The surface covered by the binder consisted mainly of a helix and the acidic loop that follows it, on a SinR family protein from Acinetobacter. The binder was an antibody Fv, and the target sequence may represent a single domain of the protein.

Target sequence: MAVYSITYDLIKTKDYEKLFKGIELISGGNWARPTASQWLISSTKTSAQVRDYLLGCIDTDDKLFVVEIKPDTWASWNISKNVESWFLKPSI

Starting Fv: VH: QVQLQESGAGLVKPSETLSLTCGVAGGSVDFKFLSWIRQPPGKGLEWIGEIIDEDVTNYNPSLKSRVTISVDTSKSQFSLKLSSVTAADTAVYYCARSSSELENPLILAYWGQGTLVTVSS VL: DIQMTQSPSILSASVGDRVTITCRASQSIKKYLAWYQQKPGKAPTLVIYDASSLQSGVPSRFSGTESGTEFTLTISSLQPDDFATYYCQQDASRPFTFGQGTKLEIK

Predicted complex (target, then binder):
């Protein structure tokens, strides 16, 4: 299992709903959303597999970045308790 | 080189459902992007839609309510269904997919040979 | 939807000619344009992707360029095998639309 940070920047007229559903599906429901433009997921897929899946949810000229992170070396300010608790789950 | 093969009925009655499959001989696990494209006789190409990794589907809005694209991983097959067909749906139908050698997996790098479907009573 | 407008619809040329086919997008598609060649009774084959990148196995006489929303396919010295119909396609925004095609025929 790897933990990924997924960040994106869509062209302003785009509907984000398809992207959000895609992230929920590729993560198998194991996600957290610290900010409006960032999701965290736990997955057995590679970063390239996650990116390629999500290309189906955005247009090619949108921005998407998938990076693996260390789940035990984070800090936050003004982030919901649900997101902070997500890092403490045994499945991370 | 991976060979794509469309198959299905070549003649479909109006108002019925057009059903095609695309098989992948020597398939690659690197390629999870499948598109369907059609070409009416003597006319240009029309993108029908795609399926990505068995889950994500995108359809041309002009066909959206009538189109279903699906994957049967046990058979390494991809399917196209187009409901409520009319004579306007008469076309050569192609499946196509990306190449692992290209960074952009949305590029239609490999095409099947196509199959003509005629809608006629 | 992004409209792709090709010109000319028909291009007559001789072996050895330099030919240029143009495709114009109705809005910005950045580099996300492909060119396909289709011979009668055959499936399209990829020639150029990402506006200017040559597909493996395609002769170097084929080239692509972009300027804003205008894209060109150039064949520097036309060969008998190059007489076909050419289509552009954008892959920037769904649906991934094609141009109407350019038939390149012997003069």
């Amino acid at each position: 299992m790897a933990v990924y940070s997924i960040t994106y920047d869509l062209i302003k007229t785009k509907d984000y709903e398809k992207l959000f559903k895609g992230i929920e599906l590729i993560s198998g429901g194991n996600w957290a959303r610290p900010t409006a433009s960032q999701w965290l997921i736990s997955s057995t897929k590679t970063s390239a597999q996650v990116r390629d899946y999500l290309l189906g949810c955005i247009d090619t000229d949108d921005k998407l970045f998938v990076v693996e992170i260390k789940p035990d070396t984070w800090a936050s300010w003004n982030i919901s308790k649900n997101v902070e608790s997500w890092f403490l789950k045994p499945s991370i | 080189q991976v060979q794509l093969q469309e198959s299905g009925a070549g003649l479909v009655k109006p108002s019925e459902t057009l059903s095609l499959t695309c098989g992948v001989a020597g398939g690659s696990v690197d390629f999870k992007f499948l598109s369907w494209i059609r070409q009416p006789p003597g006319k240009g190409l029309e993108w029908i839609g795609e399926i990505i990794d068995e889950d994500v589907t995108n359809y041309n809005p002009s066909l959206k309510s009538r189109v279903t694209i699906s994957v049967d991983t046990s058979k390494s097959q991809f399917s196209l269904k187009l409901s409520s067909v009319t004579a306007a749906d008469t076309a050569v139908y192609y499946c196509a997919r990306s190449s692992s050698e290209l960074e952009n997996p949305l590029i239609l790098a490999y095409w099947g040979q196509g199959t003509l479907v005629t809608v006629s009573s | 939807d992004i409209q792709m407008t090709q010109s000319p619809s028909i291009l007559s040329a001789s072996v050895g000619d330099r030919v240029t086919i143009t495709c114009r997008a109705s809005q910005s598609i950045k580099k996300y344009l492909a060119w396909y060649q289709q011979k009668p009774g055959k499936a399209p084959t990829l020639v150029i992707y990402d506006a200017s990148s040559l597909q493996s196995g395609v002769p170097s006489r084929f080239s692509g360029t972009e300027s804003g929303t205008e894209f060109t396919l150039t064949i520097s010295s036309l060969q008998p095998d190059d007489f076909a119909t050419y289509y552009c396609q954008q892959d920037a925004s769904r649906p991934f639309t094609f141009g109407q095609g350019t038939k390149l025929e012997i003069k």

Residues are numbered sequentially along each chain, not by an antibody convention. At the start, the heavy chain lay against target R51 to C57 on the helix and also reached target K18, while the light chain met the end of the helix and target loop residues I58 to T60. All structures and binding outcomes described here were predicted by computation, and none was measured in an assay. Each variant was built on and compared with the best design so far, called the template.

## Light-chain A92V

The light-chain mutation A92V, in CDR-L3, was predicted to bind better and was carried forward. Valine kept the backbone-to-backbone hydrogen bond with target T60, added a second bond to it from the main chain, and rested against target D61. Heavy-chain L106 also met target T60, although light-chain S93 lost its hydrogen bond to target D59. The larger side chain probably improved the fit against the loop.

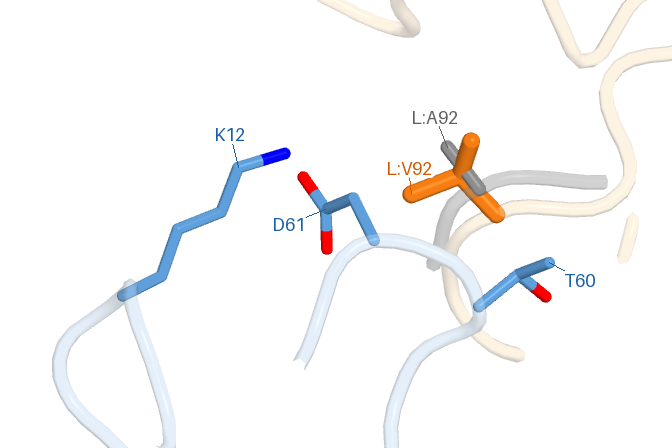
Light-chain A92V is shown with the old side chain in gray, the new one in orange, and target K12, T60 and D61 in blue. Throughout, dashed lines are the polar contacts of just the one model drawn; the text follows the consensus of the predictions, so the two can differ.

## Light-chain D91L

Next door, light-chain D91L gave a predicted gain and joined the template. Both residues bonded to target T60 through their backbone, so the contacts did not explain the gain. Removing a negative charge near an acidic loop may have helped.

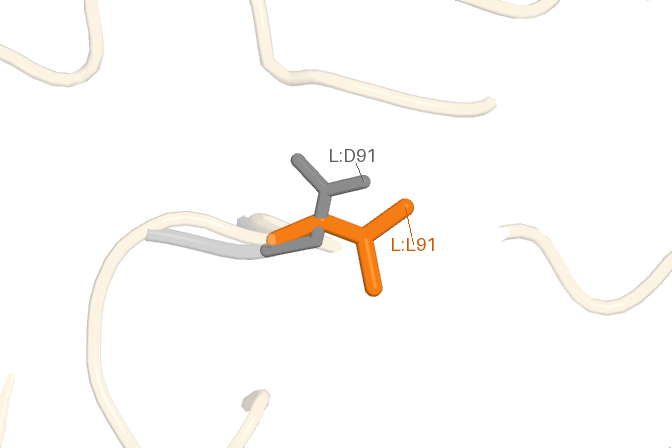
Light-chain D91L is shown with no target residue near enough to be drawn.

## Light-chain R94Y

With light-chain R94Y, in CDR-L3, the Fv was predicted to bind far more weakly. Arginine had hydrogen-bonded to the backbone of target L55 and I58 and lain against G56. The variant could not be placed reliably on the target. Tyrosine presumably could not replace a guanidinium group, whose several donors suit the exposed carbonyls at a helix end.

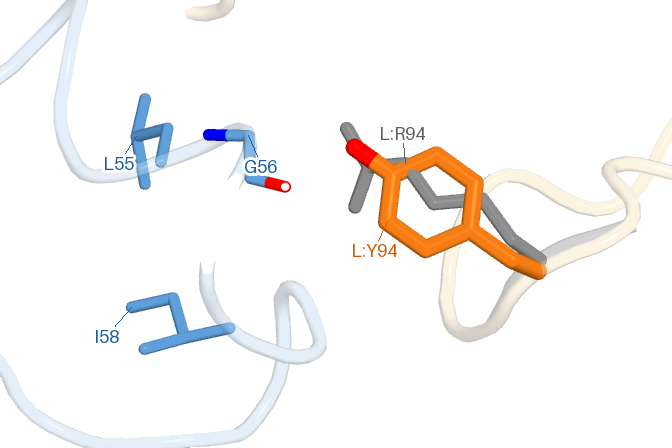
Light-chain R94Y is shown beside target L55, G56 and I58.

## Light-chain V92S

Light-chain V92S was computed to be unfavorable. Serine preserved both backbone hydrogen bonds to target T60 but lost the contact with D61, suggesting that the bulk of valine contributed something beyond those bonds.

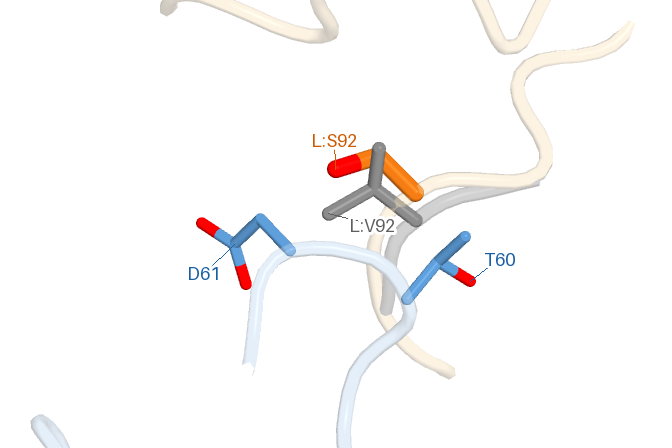
Light-chain V92S is shown with target T60 and D61.

## Heavy-chain V56D and light-chain S93P

Pairing heavy-chain V56D with light-chain S93P produced a large predicted loss. The CDR-H2 valine had sat against target Y53, G56 and C57, whereas the CDR-L3 serine had only grazed target D59. No dependable model of the complex emerged. Burying a carboxylate could have been costly, as could constraining CDR-L3 with proline, but the two effects were not separated.

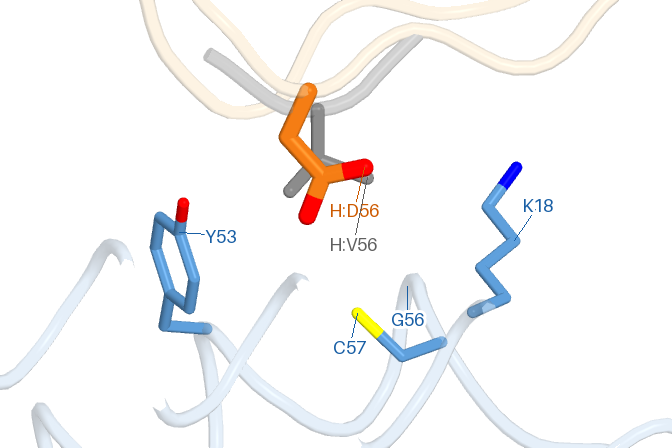
Heavy-chain V56D is laid onto the earlier design's pose beside target K18, Y53, G56 and C57.

## Light-chain Y32V

In CDR-L1, light-chain Y32V was inferior by the score. Tyrosine had spanned target T60 and D61, while valine reached only T60, and heavy-chain D55 also lost its hydrogen bond to target Y53. The aromatic ring appeared to cover the loop more fully.

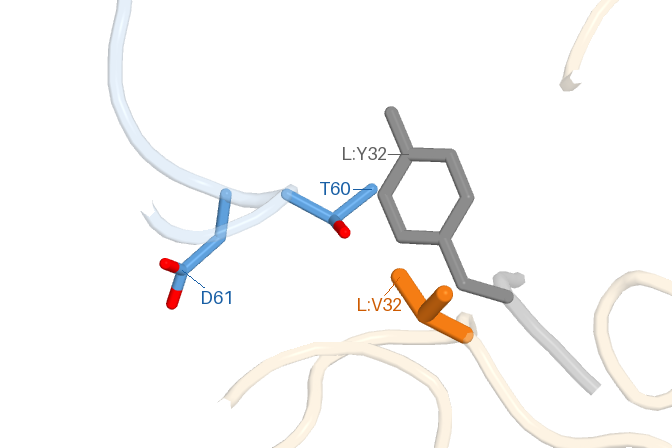
Light-chain Y32V is shown next to target T60 and D61.

## Heavy-chain D30A and light-chain S93K

The variant carrying heavy-chain D30A and light-chain S93K was predicted to bind more tightly and became the template. Lysine lay against target D59, which serine had scarcely reached. Heavy-chain position 30, in CDR-H1, made no persistent contact before or after, but its neighbor F31 gained contacts with target I26, K45 and Q49. The benefit could have come from a resettled CDR-H1, from the lysine, or from both.

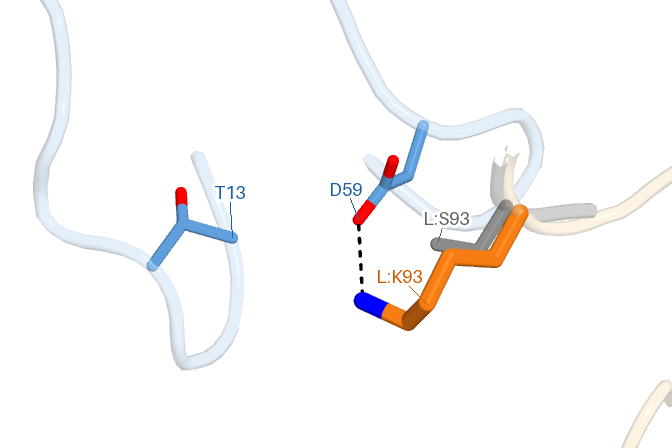
Light-chain S93K is shown with target T13 and D59.

## Light-chain V92P

Light-chain V92P was predicted to bind worse. The hydrogen bonds to target T60 survived, but packing against T60 and D61 did not. Light-chain K30, Y32 and K93 also lost their respective contacts with target D61, T60 and D59, as though the rigid proline had disturbed the fit along the loop.

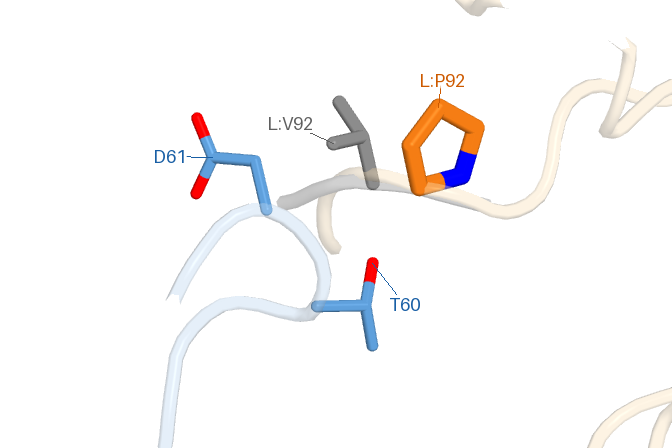
Light-chain V92P is shown beside target T60 and D61.

## Light-chain K93T

Light-chain K93T left predicted binding essentially unchanged, and the template kept lysine. Threonine also rested against target D59, which suggested that a positive charge was not required here.

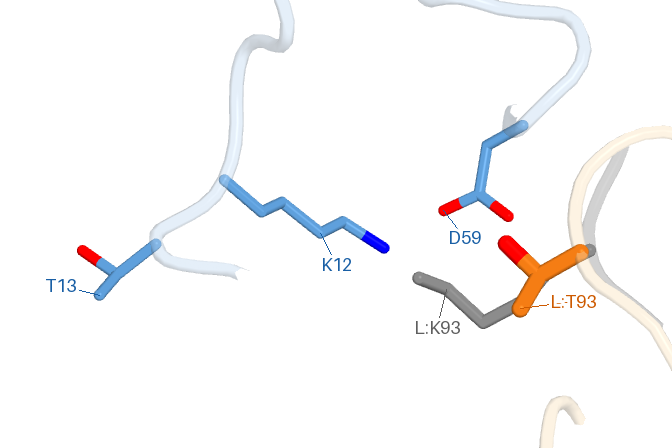
Light-chain K93T is shown with target K12, T13 and D59.

## Heavy-chain D55V and light-chain K93S

Together, heavy-chain D55V and light-chain K93S were computed to be strongly unfavorable. The CDR-H2 aspartate had contacted target L25 and Y53 and hydrogen-bonded to the latter, whereas valine only brushed them. Heavy-chain F31 lost target I26, and heavy-chain F33 lost target L55 and G56. A hydrogen bond from the new serine to target D59 and a salt bridge from heavy-chain D53 to target K45 did not compensate. Loss of the polar anchor on target Y53 was a plausible cause, although neither mutation was tested alone.

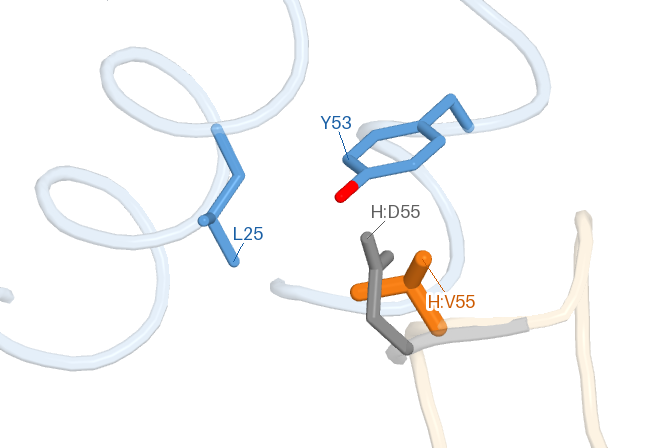
Heavy-chain D55V is shown next to target L25 and Y53.

## Heavy-chain P105L

Heavy-chain P105L, in CDR-H3, brought a predicted loss. Proline had touched target D52 and L55, while leucine touched R51 and L55, and heavy-chain F33 also parted from target D52. The compact ring may have held CDR-H3 in a shape better matched to the helix.

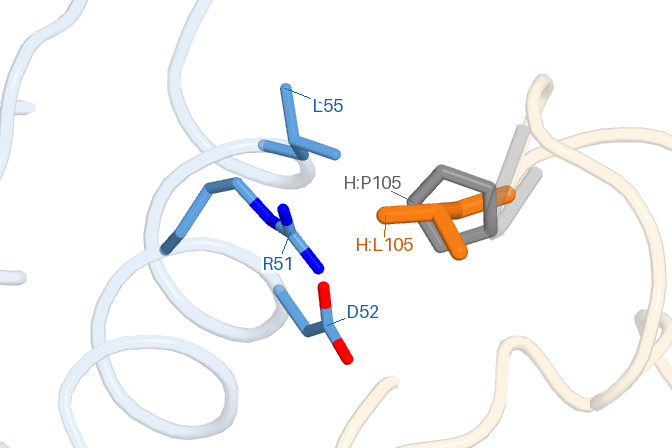
Heavy-chain P105L is shown with target R51, D52 and L55.

## Heavy-chain T57S and light-chain Y32R

The combination of heavy-chain T57S and light-chain Y32R was predicted to bind more weakly. Serine retained the CDR-H2 backbone hydrogen bond to target K18, but arginine made only glancing contact with target T60, where tyrosine had packed. This pointed to the missing ring, in agreement with light-chain Y32V, without excluding an effect of the serine.

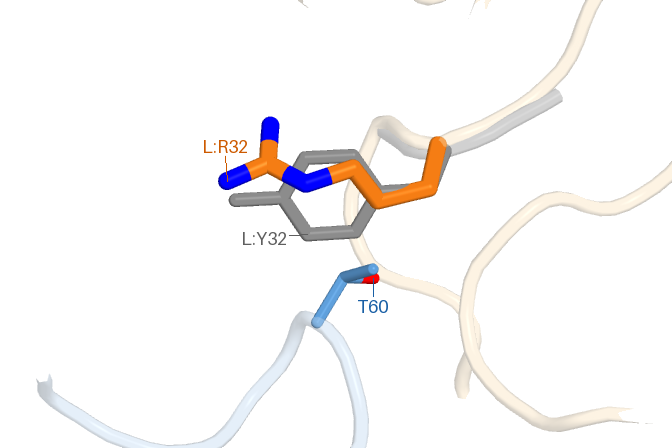
Light-chain Y32R is shown beside target T60.

## Light-chain F96W

Light-chain F96W, in CDR-L3, was about level with the template by the score and was not adopted. Either ring only skimmed target T60, and the loss of contact between heavy-chain F33 and target D52 carried no evident cost.

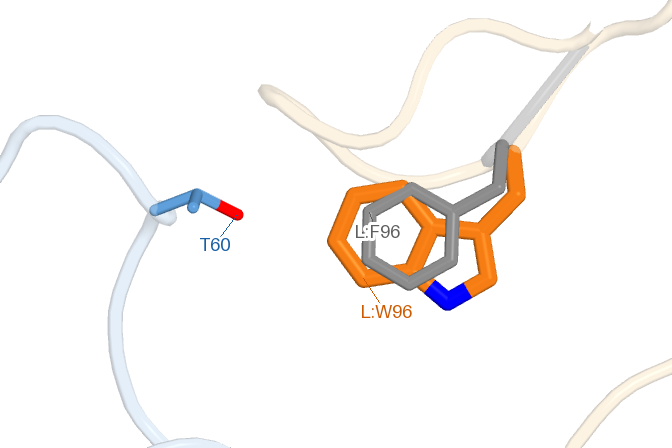
Light-chain F96W is shown with target T60.

## Heavy-chain F33T

For heavy-chain F33T, in CDR-H1, the predicted loss was large. Phenylalanine had covered target D52, L55 and G56, whereas threonine made no lasting contact. Heavy-chain F31 also lost target I26 and Y53, and heavy-chain I52 lost target D52. The broad ring probably both covered the helix and supported the neighboring contacts.

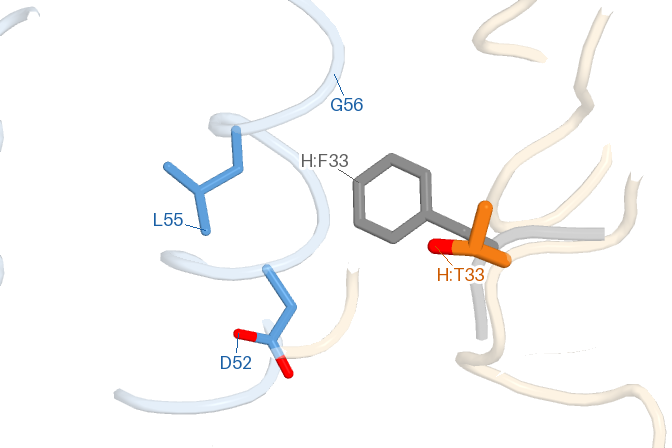
Heavy-chain F33T is shown next to target D52, L55 and G56.

## Light-chain L91Q and V92Y

Light-chain L91Q with V92Y proved inferior by the score. Both positions kept their backbone hydrogen bonds to target T60, but tyrosine packed only against target D61, where valine had also packed against T60. Either a poorer fit of the large ring or the polarity of glutamine could have been responsible.

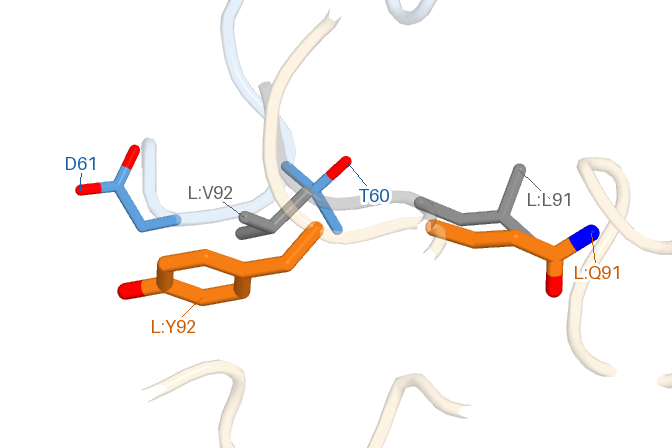
Light-chain V92Y and L91Q are shown with target T60 and D61.

## Heavy-chain L106T

Heavy-chain L106T, in CDR-H3, was predicted to bind worse. The shorter threonine hardly reached target T60, against which leucine had rested. Light-chain Y32 gained target D61, but heavy-chain F31, F33 and I52 lost target I26, G56 and D52, respectively. The reach of leucine may have helped to seat the heavy chain.

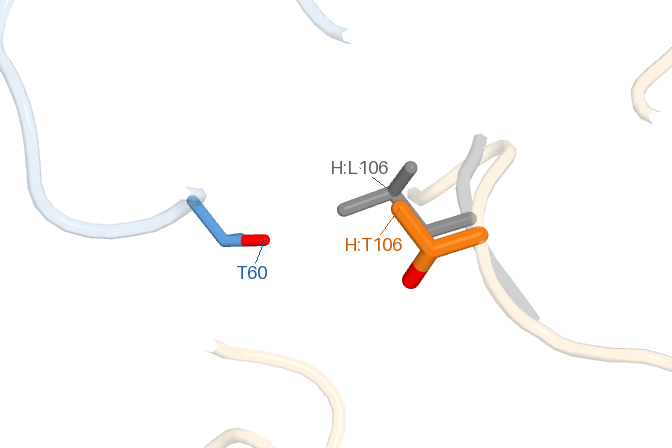
Heavy-chain L106T is shown beside target T60.

## The resulting design and the preferences of the site

The best design overall carried heavy-chain D30A and light-chain D91L, A92V and S93K. It was predicted to bind far better than the starting Fv, and its interface was modelled with confidence.

Final Fv: VH: QVQLQESGAGLVKPSETLSLTCGVAGGSVAFKFLSWIRQPPGKGLEWIGEIIDEDVTNYNPSLKSRVTISVDTSKSQFSLKLSSVTAADTAVYYCARSSSELENPLILAYWGQGTLVTVSS VL: DIQMTQSPSILSASVGDRVTITCRASQSIKKYLAWYQQKPGKAPTLVIYDASSLQSGVPSRFSGTESGTEFTLTISSLQPDDFATYYCQQLVKRPFTFGQGTKLEIK

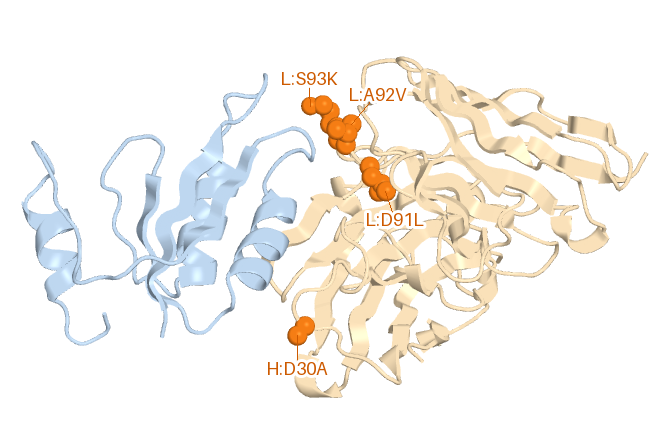
The whole final complex is shown with the target in pale blue, the binder in pale orange, and the side chains that differ from the start as orange spheres.

Along the target helix, the predictions favored an aromatic ring at heavy-chain 33, a compact proline at heavy-chain 105, and arginine at light-chain 94 to bond with the backbone where the helix ends. Around target Y53, where heavy-chain F31 also packed, they favored a hydrogen-bonding aspartate at heavy-chain 55 and a nonpolar valine at heavy-chain 56. The evidence for those two residues, as for alanine at heavy-chain 30, came only from paired mutations.

On the acidic target loop, the predictions favored backbone hydrogen bonds to T60 surrounded by close packing from light-chain V92 and Y32 and heavy-chain L106. Leucine was preferred to aspartate at light-chain 91, while light-chain 93 accepted lysine or threonine and light-chain 96 accepted phenylalanine or tryptophan. The predictions argued against shortening the side chains that covered this loop and against serine or proline at light-chain 92. Among single mutations, they weighed most heavily against losing the ring of heavy-chain F33 or the guanidinium group of light-chain R94.